Mutations in a minibinder against a Paenibacillus RusA family endodeoxyribonuclease

The binder covers one face of a target helix, the neighbouring strand and two nearby loop segments, a surface of tyrosines, small hydrophobic patches and charged side chains. The target is a RusA family crossover junction endodeoxyribonuclease from Paenibacillus, and the 75-residue binder meets it mainly through its third and fourth helices. All structures and binding effects described here are computed predictions, and none has been measured.

Target sequence: MIKFTVYGEPVAQGRPRASTATGFVKMYDPAKSRHYKDYVRLASREYAPSQPLQGALGLEVIAYRPLTSVIRKSPKKAAAAERGEILPLTSPDADNYLKGITDALKGVMWNDDNQVVDAIVKKRYSAKPRIEISIWEVSA

Starting binder sequence: NEFKELVKLLLKVRDNPEEFWEKFEKRLKKLKIDDKKVQKVKNIFKPYGKEIAESDEEEAKHFARVLVRELLRDQ

Backbone model:
Amino acid sequence: MIKFTVYGEPVAQGRPRASTATGFVKMYDPAKSRHYKDYVRLASREYAPSQPLQGALGLEVIAYRPLTSVIRKSPKKAAAAERGEILPLTSPDADNYLKGITDALKGVMWNDDNQVVDAIVKKRYSAKPRIEISIWEVSA
Amino acid sequence: NEFKELVKLLLKVRDNPEEFWEKFEKRLKKLKIDDKKVQKVKNIFKPYGKEIAESDEEEAKHFARVLVRELLRDQ
């Protein structure tokens, strides 16, 4: 079991839009997604095994987004959000967080993404934005 | 040691980026840190500078340690 936290607002894997003619690409910064993955990769090195893990693996990613101002301003809502009772129903999609983290951990934790046979991703709110990562071996 | 001093200095860039970033880069040049590592760290730092300035001490220290560890890798 490898378990660690990467502090900072999570950044999901970006998807370039086909409609770049509308200037949509200007509102989306793929460099931000790339730099976040680099940051996650650097942070993960402290927890990396001496050799990349072999065999079948499980991965859990919990993306804790910052509280919205409505939630932050209400102590009751902030506490409920921290307990997972108020959930983020807005973009980015959960699978884009998973994709970004999977890409970041390749070559550090494992060499082949096919090794990840169980994958769990969760979106949450927290006063402490972060990603929590858990990796375990799956018994065959 | 250099690790602790660089972390302390990078945290000061968080608090006052206009004043301290130049000091941080000057220190890195004195230590002859590889320019590719410096550019990688700057590229990570730039988009998160405001968030770091507004984060709590634990989060800021974590971020700073990750970056300084990369700067000093193989030094």

Mutations are always in the binder. Each design is made from, and compared with, the working design, which is the best so far and initially the starting binder.

Predicted binding after E51->D, D56->E and E70->I is on par with that of the working design, which stays unchanged. In helix 3, D51 only grazes the target's like-charged E9, and E56, in the following loop, gives up the salt bridge to target K128. In helix 4, I70 still rests on target L42 but cannot pair with R45. The binder's R69 also loses target E46, while its E59 picks up K128, which may partly compensate.

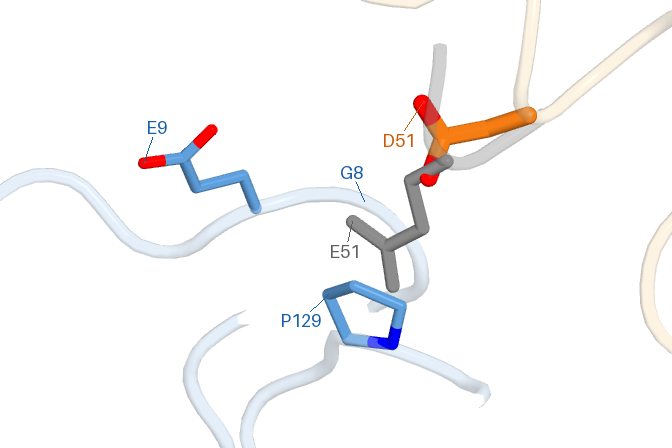
E51->D near target G8, E9 and P129, with the old binder laid onto the new pose; in close-ups the old side chain is gray, the new one orange and target residues blue. Throughout, dashed lines are the polar contacts of just the one model drawn; the description keeps to bonds found in a majority of the models.

K40->E with E70->K is expected to weaken binding greatly. Position 40 in helix 3 sheds a positive charge beside target R45, but the glutamate finds no stable partner. K70 keeps contact with target L42 and replaces R45's salt-bridge partner with a like charge. Since isoleucine was tolerated here, the charge reversal is a likelier culprit than the lost bridge alone.

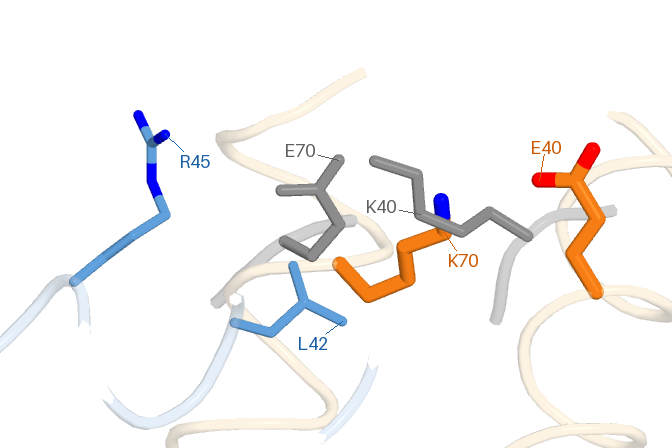
E70->K and K40->E with target L42 and R45.

Relative to the working design, the binder with P47->S and Y48->F is predicted to bind better. Both positions lie in helix 3. Proline only leans on target H35, whereas serine adds a hydrogen bond to it. F48 retains the tyrosine's contacts with target V11 and Y36 and also reaches K32 and H35. Either change could account for the gain, and both are carried forward.

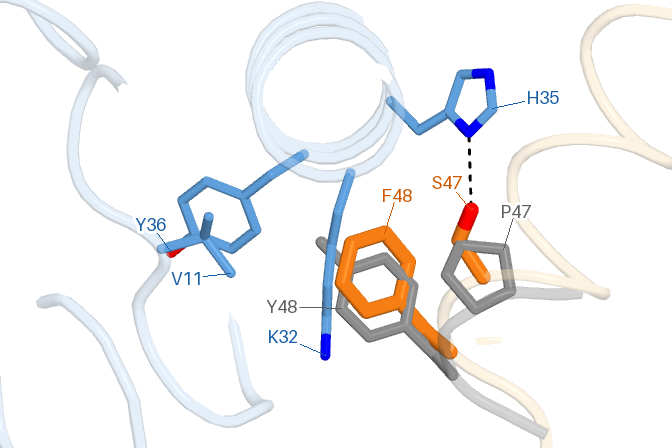
Y48->F and P47->S with target V11, K32, H35 and Y36.

In comparison to the working design, the binder carrying I44->T and F48->W shows a large predicted loss of affinity. No reliable complex emerges, so the new contacts are unknown. Threonine may be too small and polar to replace I44 of helix 3 against target D38 and Y39, and tryptophan may be too bulky for the phenylalanine's site.

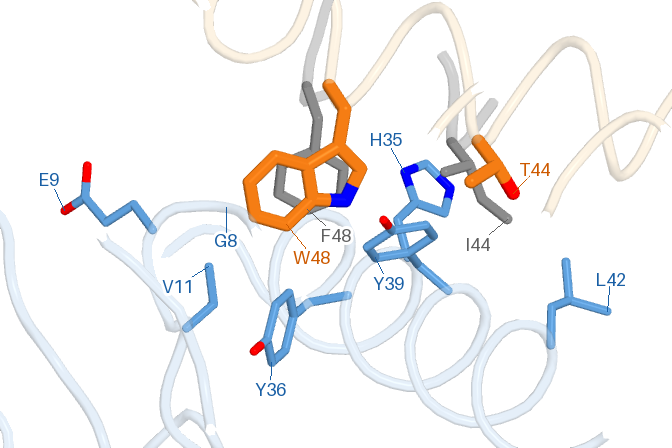
F48->W and I44->T with target residues including V11, H35, Y36 and Y39.

With I44->T, D56->S and R69->E, the modelled hold on the target is much looser. T44 keeps target Y39 but loses D38, and S56 no longer engages K128. In helix 4, E69 faces target E46 with a like charge where arginine formed a salt bridge. The three losses cannot be weighed separately.

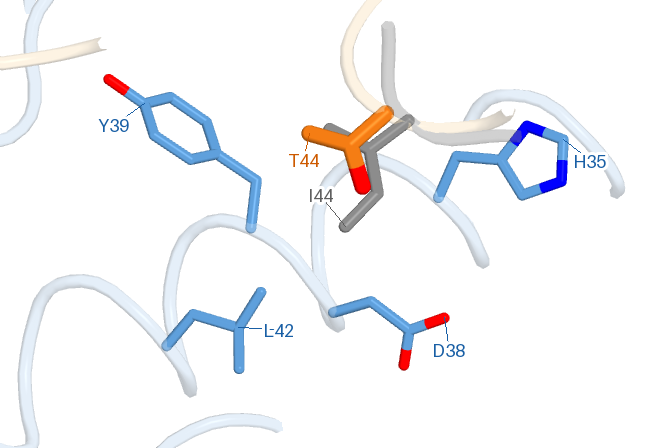
I44->T with target H35, D38, Y39 and L42.

Predicted binding after N43->H, D56->E and R73->A is worse than that of the working design. H43 in helix 3 lies against target H35 just as asparagine did, and E56 again fails to bridge to K128. A73, near the binder's end, removes a like charge from beside target R45, but any relief is insufficient. Because D56->E also appeared in a neutral design, the cause is uncertain.

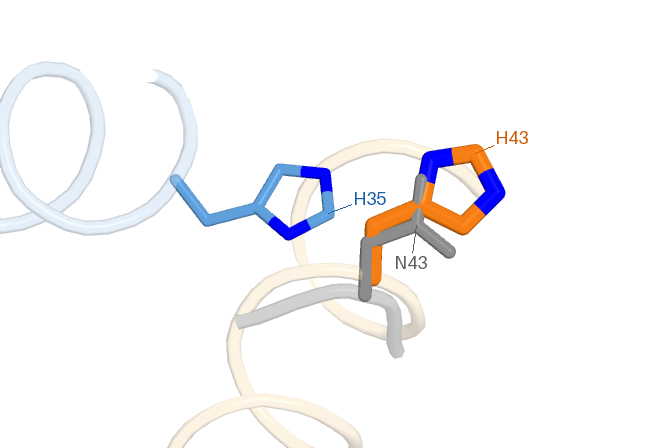
N43->H beside target H35.

The combination of N43->Y, S47->L and E59->V is expected to weaken binding. Y43 and L47 both touch target H35, but leucine cannot make the serine's hydrogen bond. V59 in helix 4 stays on target Y7. The binder's I44 and F48 lose target D38 and V11, respectively, suggesting that the larger side chains around H35 shift helix 3.

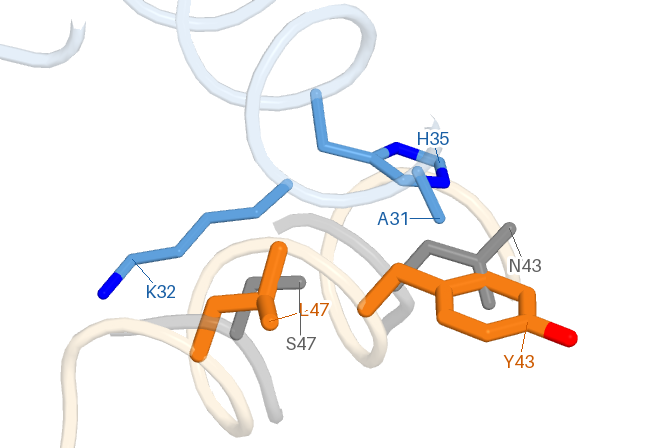
S47->L and N43->Y with target A31, K32 and H35.

Relative to the working design, the binder with L6->F, F48->Y and F63->I is predicted to bind worse. Position 6, in helix 1, makes no lasting target contact in either form. Y48 trades target K32 and H35 for G8, E9 and Y39, forming a hydrogen bond to the E9 backbone. I63 in helix 4 touches target Y7 as well as Y39. These added contacts do not explain the decline, though losing an aromatic ring beside Y39 might.

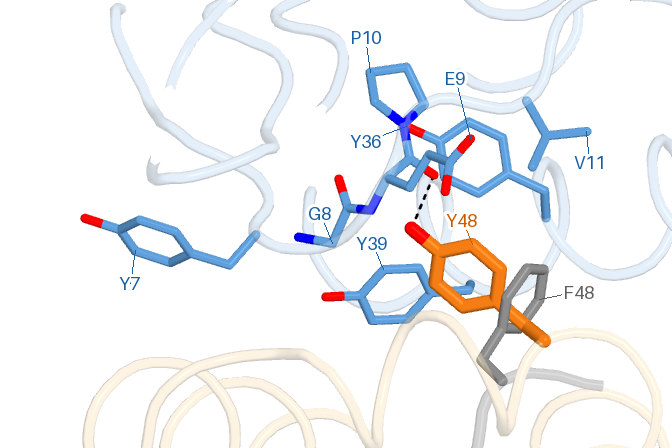
F48->Y with target residues including G8, E9, V11, Y36 and Y39.

Compared with the working design, the binder carrying F63->Q and L67->W shows a steep drop in computed affinity. The complex is too uncertain to assign contacts. Glutamine puts a polar group where F63 met target Y39, and tryptophan may crowd a helix 4 position from which leucine only brushed target L42.

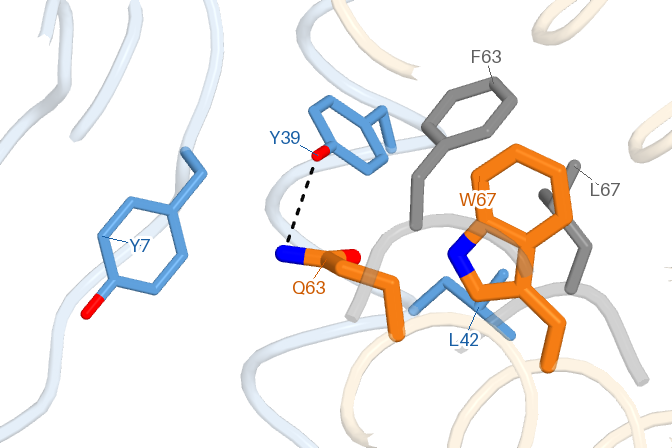
F63->Q and L67->W with target Y7, Y39 and L42.

With K40->A, F63->A and R69->F, the predicted hold is far looser. Again there is no dependable binding position. The mutations remove both the ring against target Y39 and the charge paired with E46, which plausibly outweighs taking K40 away from target R45.

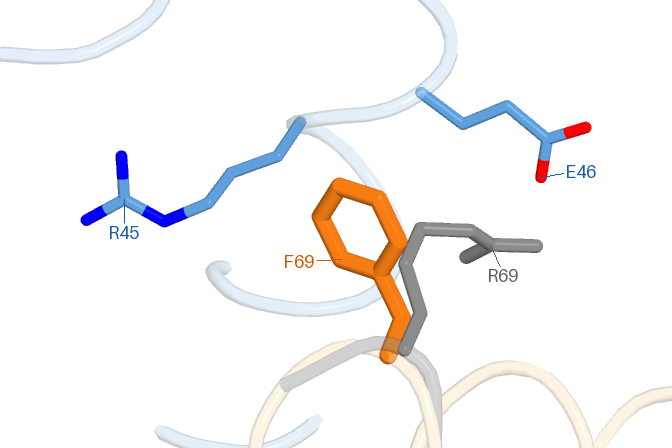
R69->F with target R45 and E46.

Modelled binding after S47->M, E59->D and F63->L is worse than that of the working design. M47 leaves target H35 for K32, giving up the hydrogen bond. D59 stays on target Y7 and adds a salt bridge to K128. L63 still touches target Y39, although the binder's V66 no longer does. The new charge pair apparently cannot make up for the other changes.

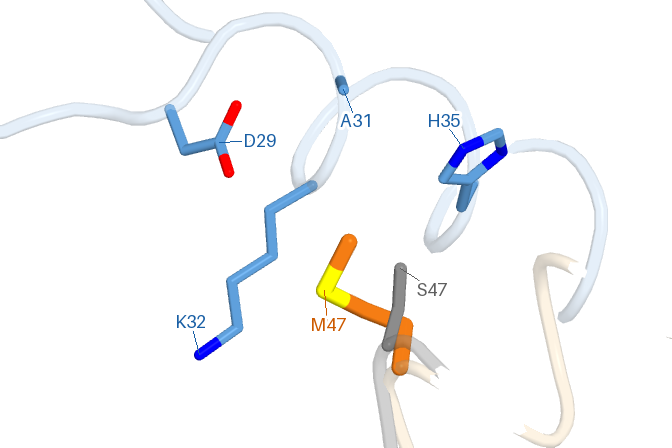
S47->M with target D29, A31, K32 and H35.

E51->D alone is expected to leave binding as is, and it is not retained. The shorter side chain loses a salt bridge that E51 makes with target K32 in the working design and remains near the like-charged E9. That bridge therefore seems to contribute little.

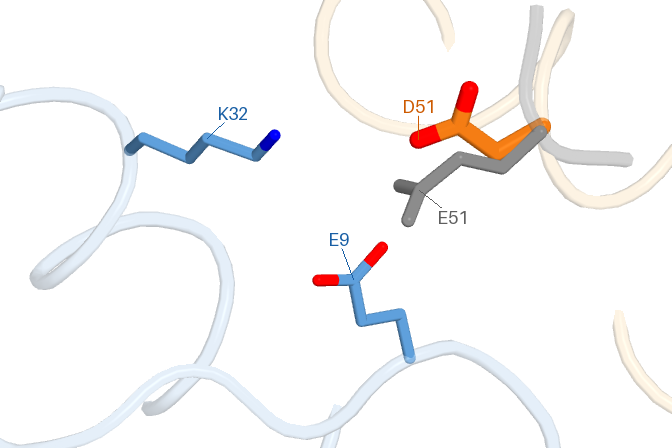
E51->D with target E9 and K32.

Relative to the working design, the binder with E59->A is predicted to bind better. Alanine preserves the contact with target Y7, and the binder's neighbouring E58 gains a hydrogen bond to that tyrosine. A small, uncharged side chain may let helix 4 settle more comfortably against the target strand. This mutation joins the working design.

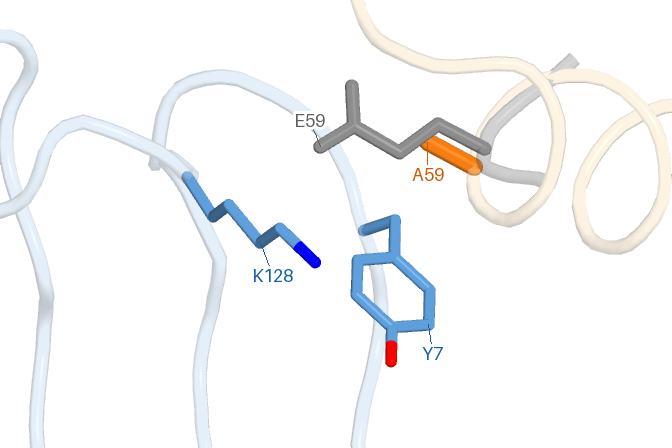
E59->A with target Y7 and K128.

In comparison to the working design, the binder carrying E19->K shows no clear change in predicted affinity, and the mutation is dropped. Position 19 lies in helix 2, away from the target. The hydrogen bond from the binder's E58 to target Y7 disappears without evident cost, so that bond is a doubtful explanation for the preceding gain.

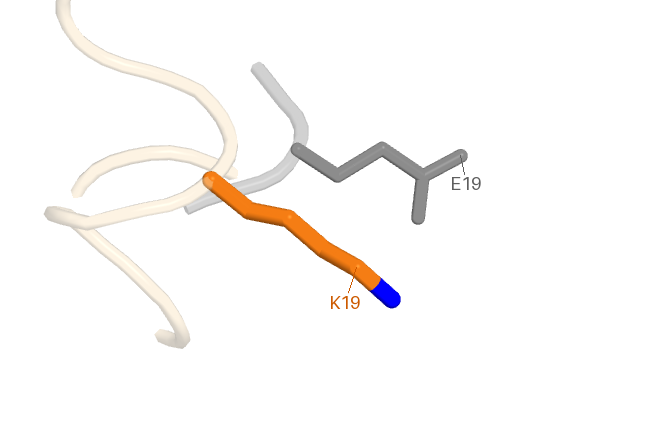
E19->K, with no target residue close enough to be drawn.

With D56->N and E70->P, the computed hold on the target is looser. Neutral N56 scarcely reaches target K128, and P70 touches L42 without pairing with R45. Both bridges were lost harmlessly in the first design, where E59 took over K128. That substitute is now absent, and proline may also distort the end of helix 4.

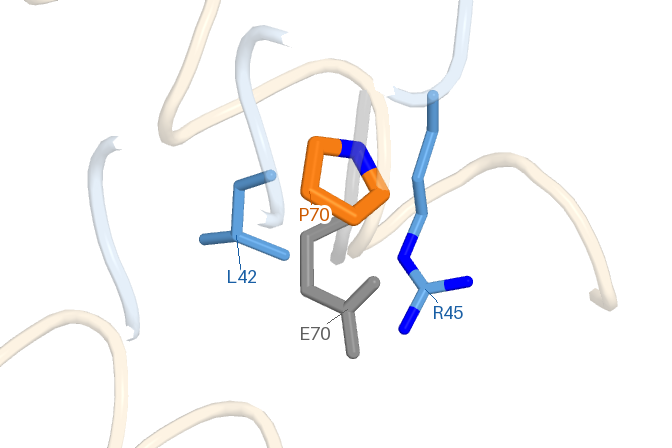
E70->P with target L42 and R45.

Predicted binding after K40->L, F45->Q and S55->L is better than that of the working design. All three lie in helix 3. L40 replaces a repulsive charge near target R45 with packing against D38 and L42. L55 reaches target P129, where serine had no regular contact, and position 45 stays off the interface. Added hydrophobic contact at both ends of the helix is a plausible cause, though no mutation is isolated. All three are carried forward.

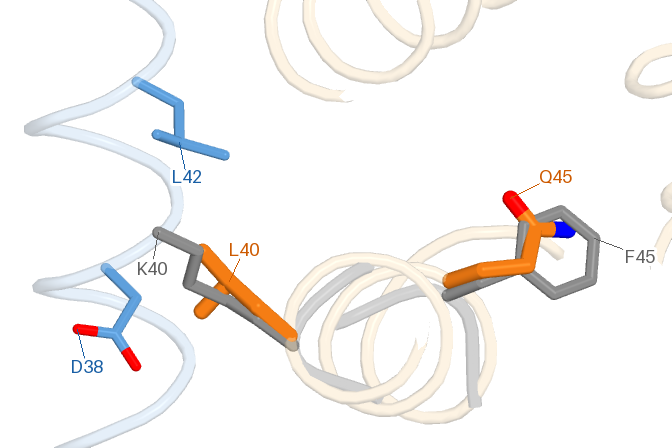
K40->L and F45->Q with target D38 and L42.

The combination of I44->V, S47->L and E51->Y is expected to weaken binding. Like threonine before it, V44 keeps target Y39 but loses D38. L47 again forfeits the hydrogen bond to target H35. Y51 makes no persistent contact, whereas E51 now lies against target G8 and E9 and forms a hydrogen bond to the E9 backbone.

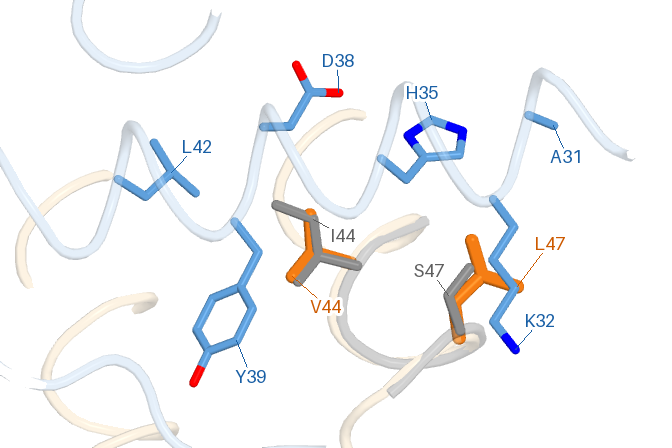
I44->V and S47->L with target residues including H35, D38, Y39 and L42.

The best design overall carries K40->L, F45->Q, P47->S, Y48->F, S55->L and E59->A. It is predicted to bind far better than the starting binder, with a confidently modelled interface.

Final binder sequence: NEFKELVKLLLKVRDNPEEFWEKFEKRLKKLKIDDKKVQLVKNIQKSFGKEIAELDEEAAKHFARVLVRELLRDQ

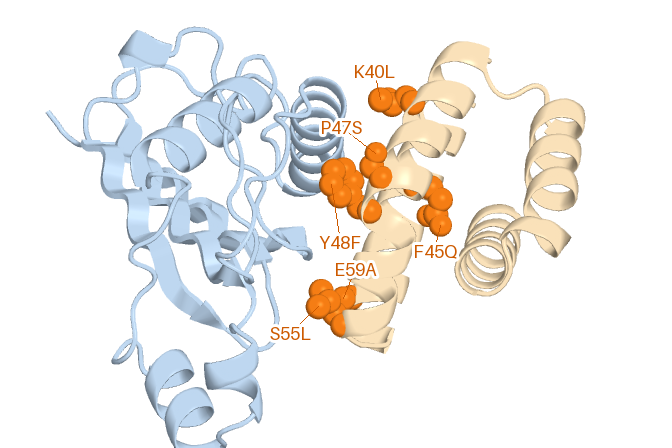
The whole final complex, with the target pale blue, the binder pale orange and side chains that differ from the start as orange spheres.

Against this target, the predictions favor hydrophobic packing along the exposed helix: binder L40 on target D38 and L42, I44 on D38 and Y39, F48 on K32, H35 and Y36, F63 on Y39, and V66 on L42 and A43. They also favor a small hydrogen-bonding serine at binder position 47 for target H35, leucine at 55 for P129, and alanine at 59 against Y7. Of these, only the alanine's benefit is shown on its own.

Around this core, the favored design pairs binder R69 with target E46, E70 with R45, and D56 and E58 with K128, although some bridges can be lost without predicted penalty. The changes to avoid, all seen in combination with others, are smaller side chains at binder position 44, large hydrophobic ones at 47, tyrosine or tryptophan at 48, loss of the ring at 63, replacement of R69, and lysine or proline at 70.